User: The target is Recombinase zinc beta ribbon domain-containing protein.

Target sequence: MISRRDAAVALDIPLEMAQRHGIPARLSPAELAGLQENPPQWLVQSRANRTGKRPVWVHLQCVVCGYSEAARPKKWWPEFTYVFCGHHRSNEVPGVLPGEVRSEYEGIGTRFVGVTDVAAG

Starting binder: GEEEEYIEETIKRDGVYIRIREYFYHEDDEEKVEDEVLKFIEKVLKNIDKSKYKRYILPELGVEIEFFPPKEKLQ

Predicted complex (target, then binder):
Amino acid sequence: MISRRDAAVALDIPLEMAQRHGIPARLSPAELAGLQENPPQWLVQSRANRTGKRPVWVHLQCVVCGYSEAARPKKWWPEFTYVFCGHHRSNEVPGVLPGEVRSEYEGIGTRFVGVTDVAAG
Amino acid sequence: GEEEEYIEETIKRDGVYIRIREYFYHEDDEEKVEDEVLKFIEKVLKNIDKSKYKRYILPELGVEIEFFPPKEKLQ
Repeated sequence: MISRRDAAVALDIPLEMAQRHGIPARLSPAELAGLQENPPQWLVQSRANRTGKRPVWVHLQCVVCGYSEAARPKKWWPEFTYVFCGHHRSNEVPGVLPGEVRSEYEGIGTRFVGVTDVAAG
Repeated sequence: GEEEEYIEETIKRDGVYIRIREYFYHEDDEEKVEDEVLKFIEKVLKNIDKSKYKRYILPELGVEIEFFPPKEKLQ
């Protein structure tokens, strides 16, 4: 069974929209495939409205262990060099290259830390 | 209702933690709302006392924003 949240991620719609349009709390893979292959009018309109916009969901993947979770991207995010999950510390992430400075951003997608490495100067 | 759904993120910028909690979904205005939130954060950071807790509610945007120091600098 697929959760409503996982269905919303697969359909690239907000969870609230999935709830509003009656996507069940649990659905089979066949039910999800049916929505993709024969989308109802609200989904067709939603996709049309989002043409040319960023995805609703992105997958963050921990560079250390591969743990992955879908998250809503935010405009205040920089372009991360790496992200890592809460089971790890920054010293487990690949090291900063000579001539670069690392900044850290906690709470990314709630459970991740993001780092950016940019040239000094 | 009795339970509110929200998305919450805490980031660290310019020596302070910033907690952003979003209560509303703005289906057609998401990027505009985020632009407004980012502009507000940048404005506050220019003038805030980074050693103190401060909380802002932006009801038209459906967000709550908290600024607080790292634990070692809490006053």

Reply: All structures and outcomes here are computed predictions about the interface, not measurements.

User: What does I20R/E31D do to the binder?

Reply: Binder Ile20 rests on target Trp76, and binder Glu31 on target Lys75. The design ranks worse, so the starting binder remains the working design. The variant cannot be placed reliably, leaving no contacts to explain why.

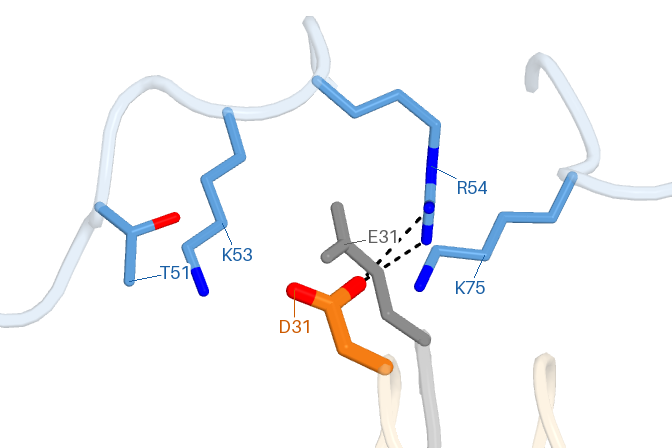
E31D near target Lys53, Arg54 and Lys75, with the old side chain gray, the new orange and target residues blue. The close-ups each come from a single predicted structure, whose polar contacts are dashed; a bond that most other predictions lack is treated as absent in the text.

User: And E8S/T10I?

Reply: Binder Glu8 has no steady partner, while Thr10 grazes target Glu106 and Gly107. The pair is predicted to be advantageous and enters the working design. The binder shifts: its Ser8 skims those residues, its Ile10 lies against target Glu106 with a backbone-to-backbone hydrogen bond, and its Glu5 gains a salt bridge to target Arg5. Isoleucine may favor strand pairing, though either change could be responsible.

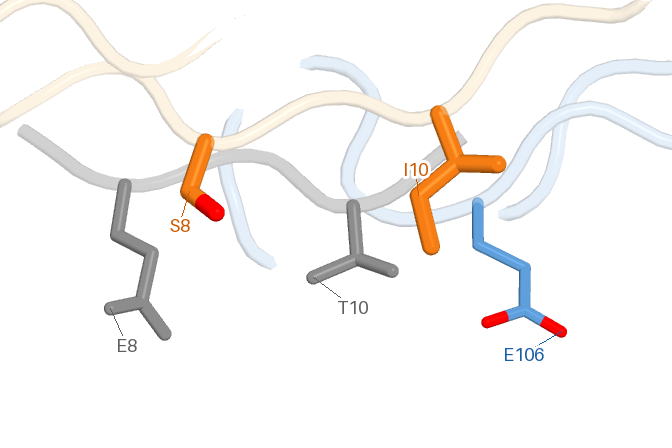
E8S/T10I beside target Glu106.

User: What about E9Q/Y25R?

Reply: Binder Glu9 hydrogen-bonds to target Trp76 and Trp77; binder Tyr25 contacts target Glu16 and Arg72. This ranks far worse, with no dependable placement. Either set of contacts may matter.

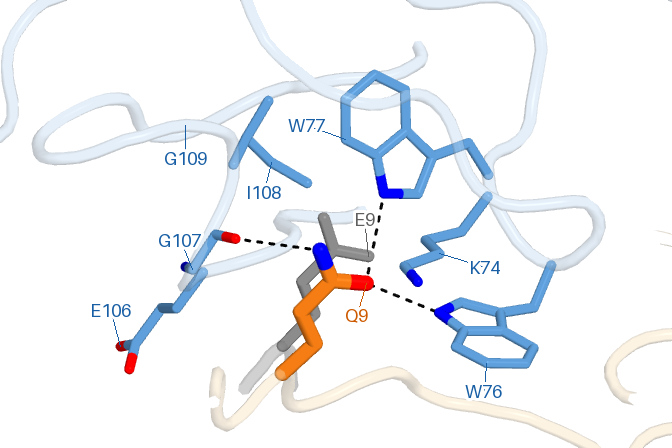
E9Q among target Trp76, Trp77 and Ile108.

User: How does E30P/E64T fare?

Reply: Binder Glu30 forms a salt bridge with target Arg72; binder Glu64 has no stable contact. The result ranks better and becomes the working design. Binder Pro30 only brushes target Arg50 and Arg54, and binder Thr64 stays unengaged, so contacts don't explain the gain. Proline might suit this early part of the helix.

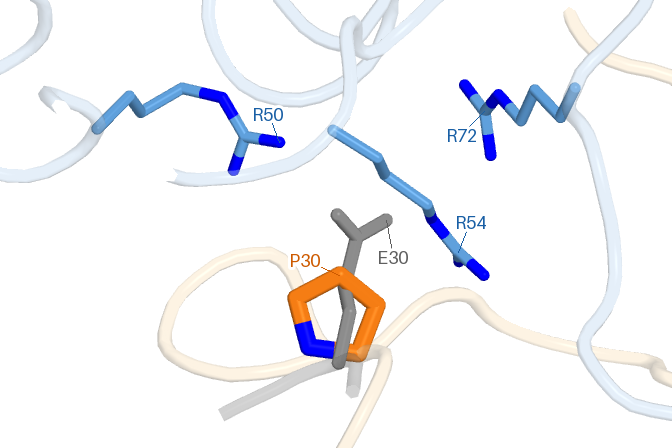
E30P near target Arg50, Arg54 and Arg72.

User: E9V/D28L?

Reply: Binder Glu9 bonds to target Trp76, Trp77 and the Gly109 backbone, while binder Asp28 grazes target Lys53. The pair is predicted to be severely damaging. No reliable complex emerges, perhaps because valine's side chain cannot hydrogen-bond.

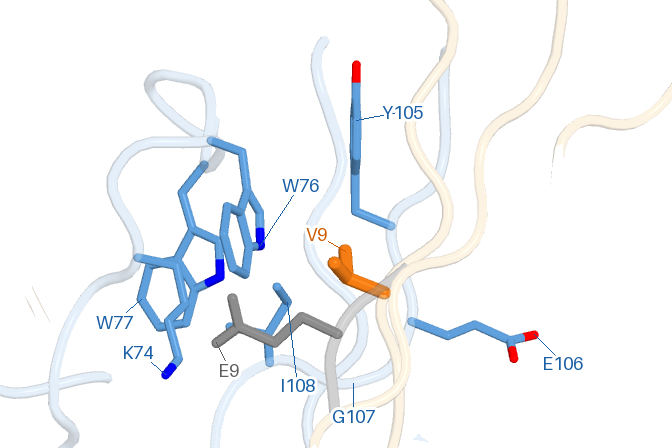
E9V with target Trp76, Trp77 and Ile108.

User: What happens with E2R/I20S?

Reply: Binder Glu2 skims target Leu15, and binder Ile20 leans on target Trp76. The design ranks much worse, and its placement is uncertain. Serine may be too small and polar to cover the tryptophan, though its effect isn't isolated.

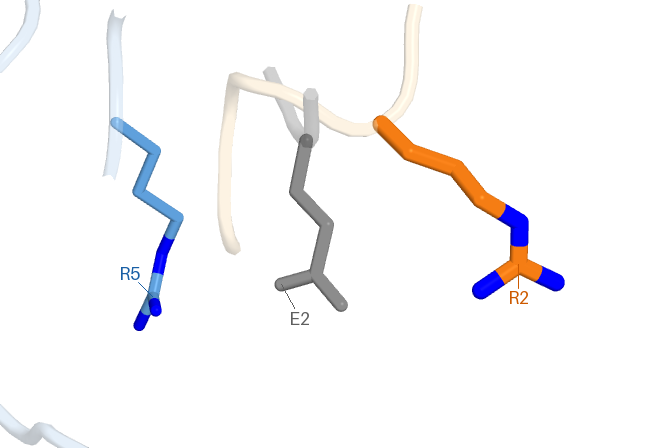
E2R beside target Arg5.

User: And E3R/D35T?

Reply: Binder Glu3 brushes target Gln19; binder Asp35 makes a salt bridge with target Lys75. The changes are predicted to be tolerated, ranking about level, and aren't kept. Binder Arg3 grazes target Leu15. Binder Thr35 still touches target Lys75, which loses its salt bridges to binder positions 31 and 35. New packing between binder Ile7 and target Lys74 may compensate.

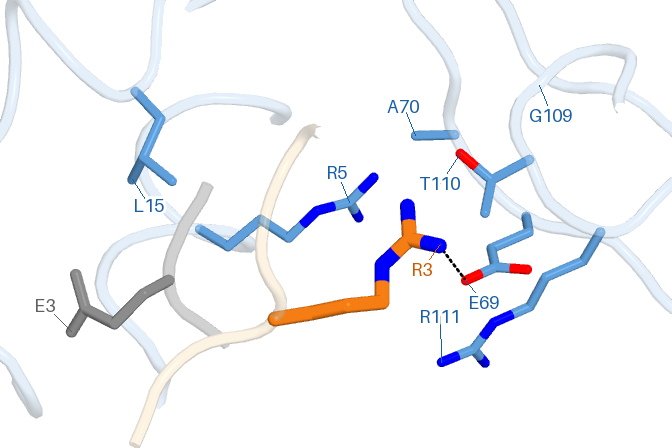
E3R near target Arg5 and Leu15.

User: What about S8F/Y25L?

Reply: Binder Ser8 lightly meets target Glu106 and Gly107, while binder Tyr25 lies against target Pro14, Glu16 and Arg72. This ranks worse. Binder Phe8 hardly reaches target Gly107, binder Leu25 finds no steady partner, and binder Glu27 loses its salt bridge to target Arg20. Leucine may lack the aromatic ring's reach.

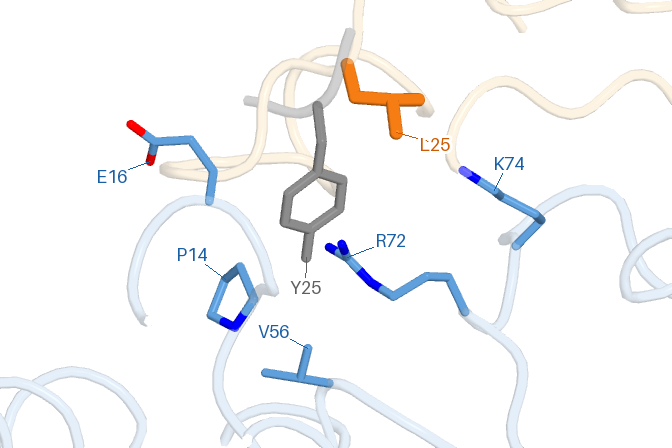
Y25L with target Pro14, Glu16 and Arg72.

User: What does K12P do?

Reply: Binder Lys12 just grazes target Tyr105. This change is predicted to be strongly advantageous and joins the working design. Binder Pro12 nestles against target Glu104 and Tyr105, and binder Glu3 gains contact with target Leu15. The compact, rigid ring probably fits this surface better than flexible lysine.

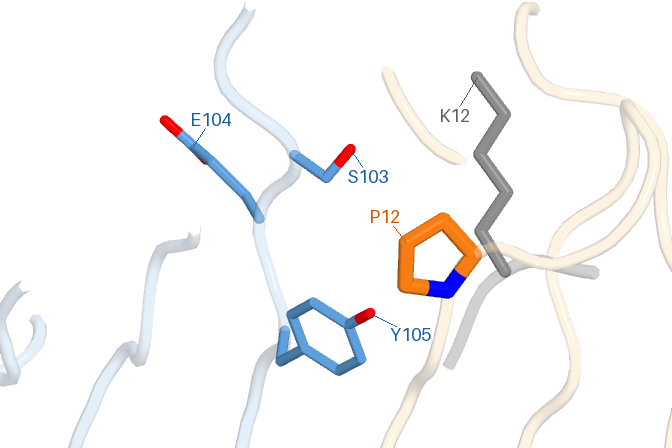
K12P beside target Ser103, Glu104 and Tyr105.

User: Y6H/E31K?

Reply: Binder Tyr6 brushes target Thr110; binder Glu31 touches target Arg54 and pairs with Lys75. The design ranks far worse and has no trustworthy placement. That positive patch plausibly repels lysine, though the histidine may contribute.

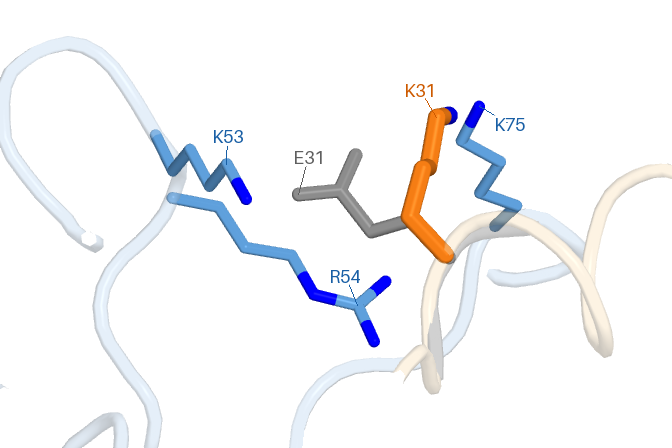
E31K laid onto the earlier design's pose, near target Lys53, Arg54 and Lys75.

User: How about E4I/E22L?

Reply: Binder Glu4 has no regular partner, but Glu22 forms a salt bridge with target Lys74. Together the changes are predicted to be very damaging. Neither new residue holds a contact, and binder Glu5 loses target Arg5 and Trp57. Removing the charge that pairs with target Lys74 is a likely cause.

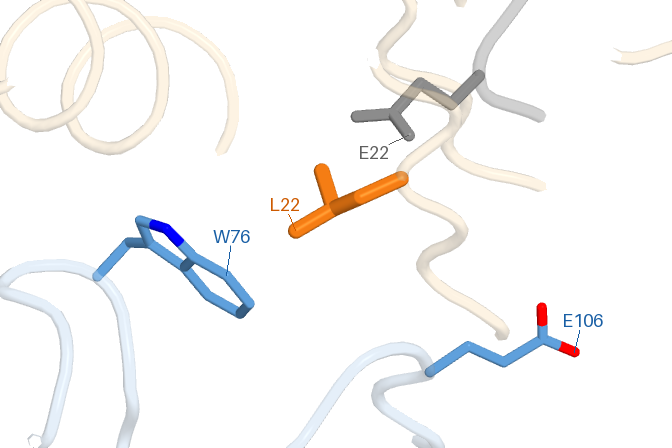
E22L near target Trp76 and Glu106, with the old binder laid onto the new pose.

User: And E9I/I10F?

Reply: Binder Glu9 hydrogen-bonds to target Trp76, Trp77 and Gly109, and binder Ile10 pairs with the backbone of target Glu106. This ranks much worse. Binder Ile9 merely skims target Glu104 through Glu106, while binder Phe10 meets target Trp76 and Tyr105. Hydrophobic contact apparently cannot replace the lost hydrogen bonds.

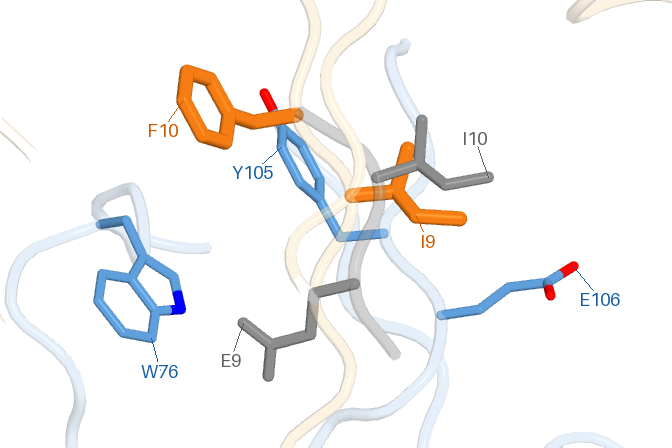
E9I/I10F near target Trp76, Tyr105 and Glu106, with the old binder laid onto the new pose.

User: What follows from E31D/E34A?

Reply: Binder Glu31 pairs with target Lys75; binder Glu34 bridges target Arg54 and Lys74 and bonds to the Lys75 backbone. The pair is predicted to be highly damaging. Binder Asp31 forms a salt bridge with target Arg54, while binder Ala34 keeps only packing against target Lys75 and Trp76. The shorter side chains probably leave this basic loop poorly matched.

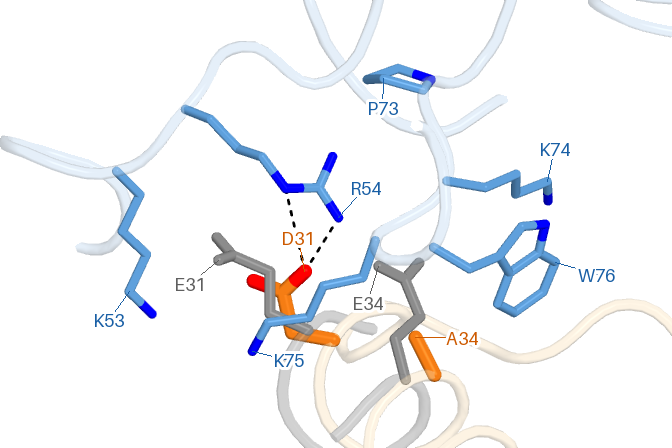
E31D/E34A among target Arg54, Lys74, Lys75 and Trp76.

User: P30E/E34Y?

Reply: Binder Pro30 grazes target Arg54, and binder Glu34 has its salt bridges to target Arg54 and Lys74. The result ranks far worse. Binder Glu30 regains target Arg72; binder Tyr34 hydrogen-bonds to target Lys74 and still lies along that loop, but without salt bridges. Losing that charge, the proline or both may be responsible.

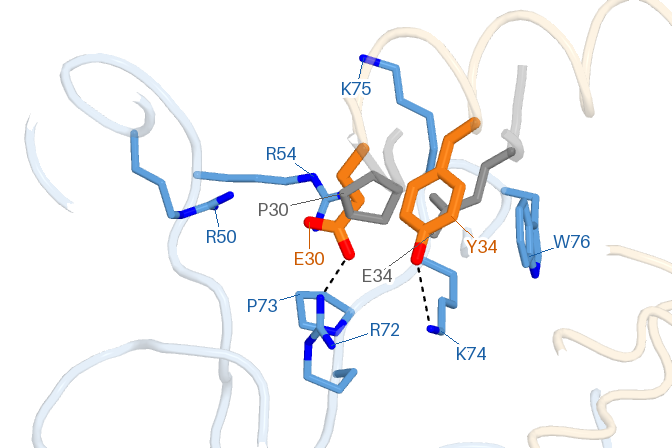
P30E/E34Y with target Arg54, Arg72 and Lys74.

User: What about Y6R/I11R?

Reply: Binder Tyr6 skims target Thr110, and binder Ile11 sits against target Trp76 and Tyr105. These changes are predicted to be badly damaging. The binder moves, its Arg6 lacking a steady partner and its Arg11 bonding to the backbone of target Glu104. The aromatic pair likely prefers a nonpolar neighbor.

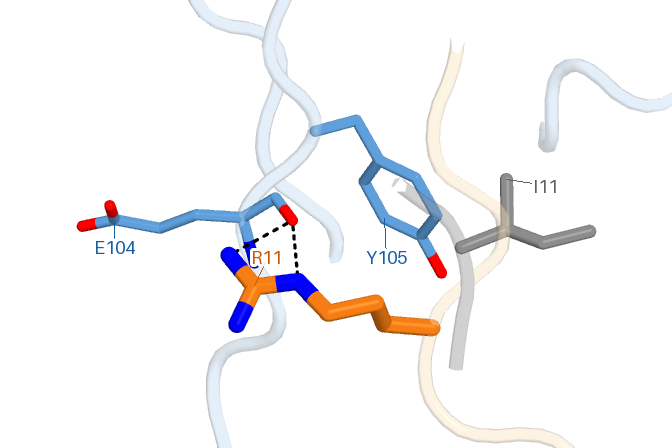
I11R near target Glu104 and Tyr105, with the old binder laid onto the new pose.

User: And E9K/P30W?

Reply: Binder Glu9 bonds to target Trp76, Trp77 and Gly109; binder Pro30 brushes target Arg54. This ranks much worse, with no convincing placement. Lysine cannot accept hydrogen bonds as glutamate does, which may be part of the reason.

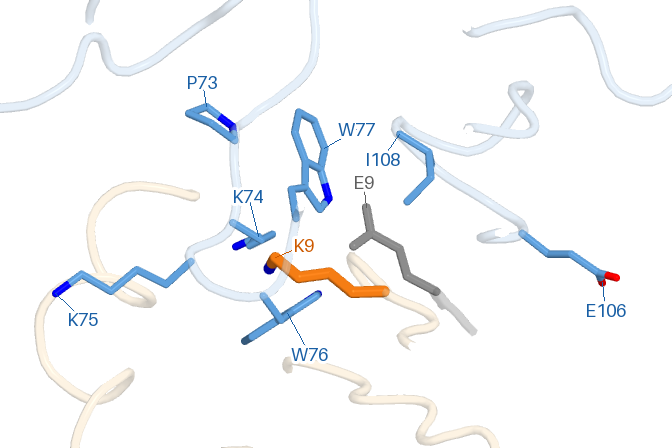
E9K laid onto the earlier design's pose, near target Lys74, Trp76 and Trp77.

User: How does I11V/P12R fare?

Reply: Binder Ile11 contacts target Trp76 and Tyr105, and binder Pro12 meets target Glu104 and Tyr105. The design ranks far worse. Binder Val11 retains only target Trp76, and binder Arg12 scarcely reaches target Tyr105. Both changes loosen packing on that tyrosine, a plausible cause.

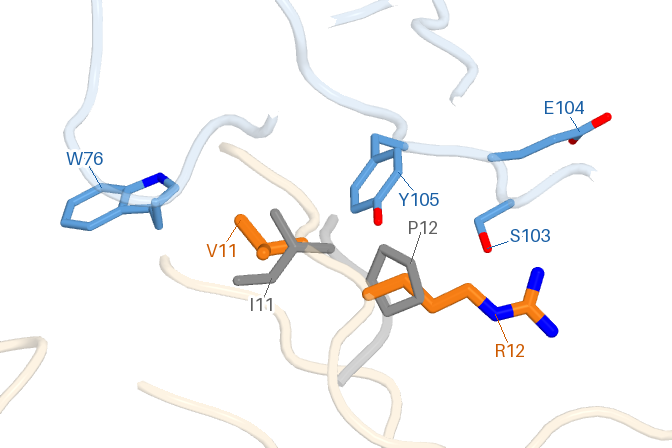
I11V/P12R beside target Trp76, Glu104 and Tyr105.

User: Which design is best overall?

Reply: The working design carrying E8S/T10I/K12P/E30P/E64T ranks far better than the start and has a confidently predicted interface.

Its sequence: GEEEEYISEIIPRDGVYIRIREYFYHEDDPEKVEDEVLKFIEKVLKNIDKSKYKRYILPELGVTIEFFPPKEKLQ

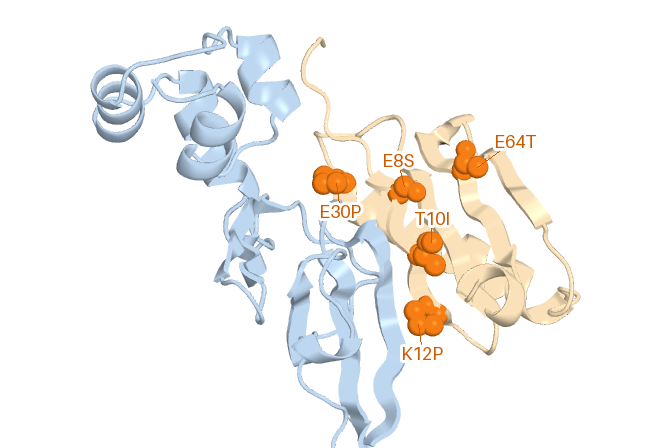
The final complex, target pale blue and binder pale orange, with side chains that differ from the start as orange spheres.

User: What does this target want from a binder?

Reply: The predictions favor acidic side chains facing target Arg54, Lys74 and Lys75, supplied by binder Glu22, Glu31 and Glu34. They also favor nonpolar cover for target Trp76, from binder Ile11, Ile20, Val37 and Leu38.

Along the binder's first strand, Glu9 hydrogen-bonds to target Trp76 and Trp77, binder Ile10 pairs with the backbone of target Glu106, and binder Pro12 fits against target Glu104 and Tyr105. An aromatic ring at binder position 25 appears to suit target Pro14, Glu16 and Arg72.

Only K12P is assessed alone, so the other preferences are less certain. The predictions argue against replacing binder Glu9, removing or reversing the charge at binder positions 22, 31 and 34, or putting polar side chains at binder positions 11 and 20.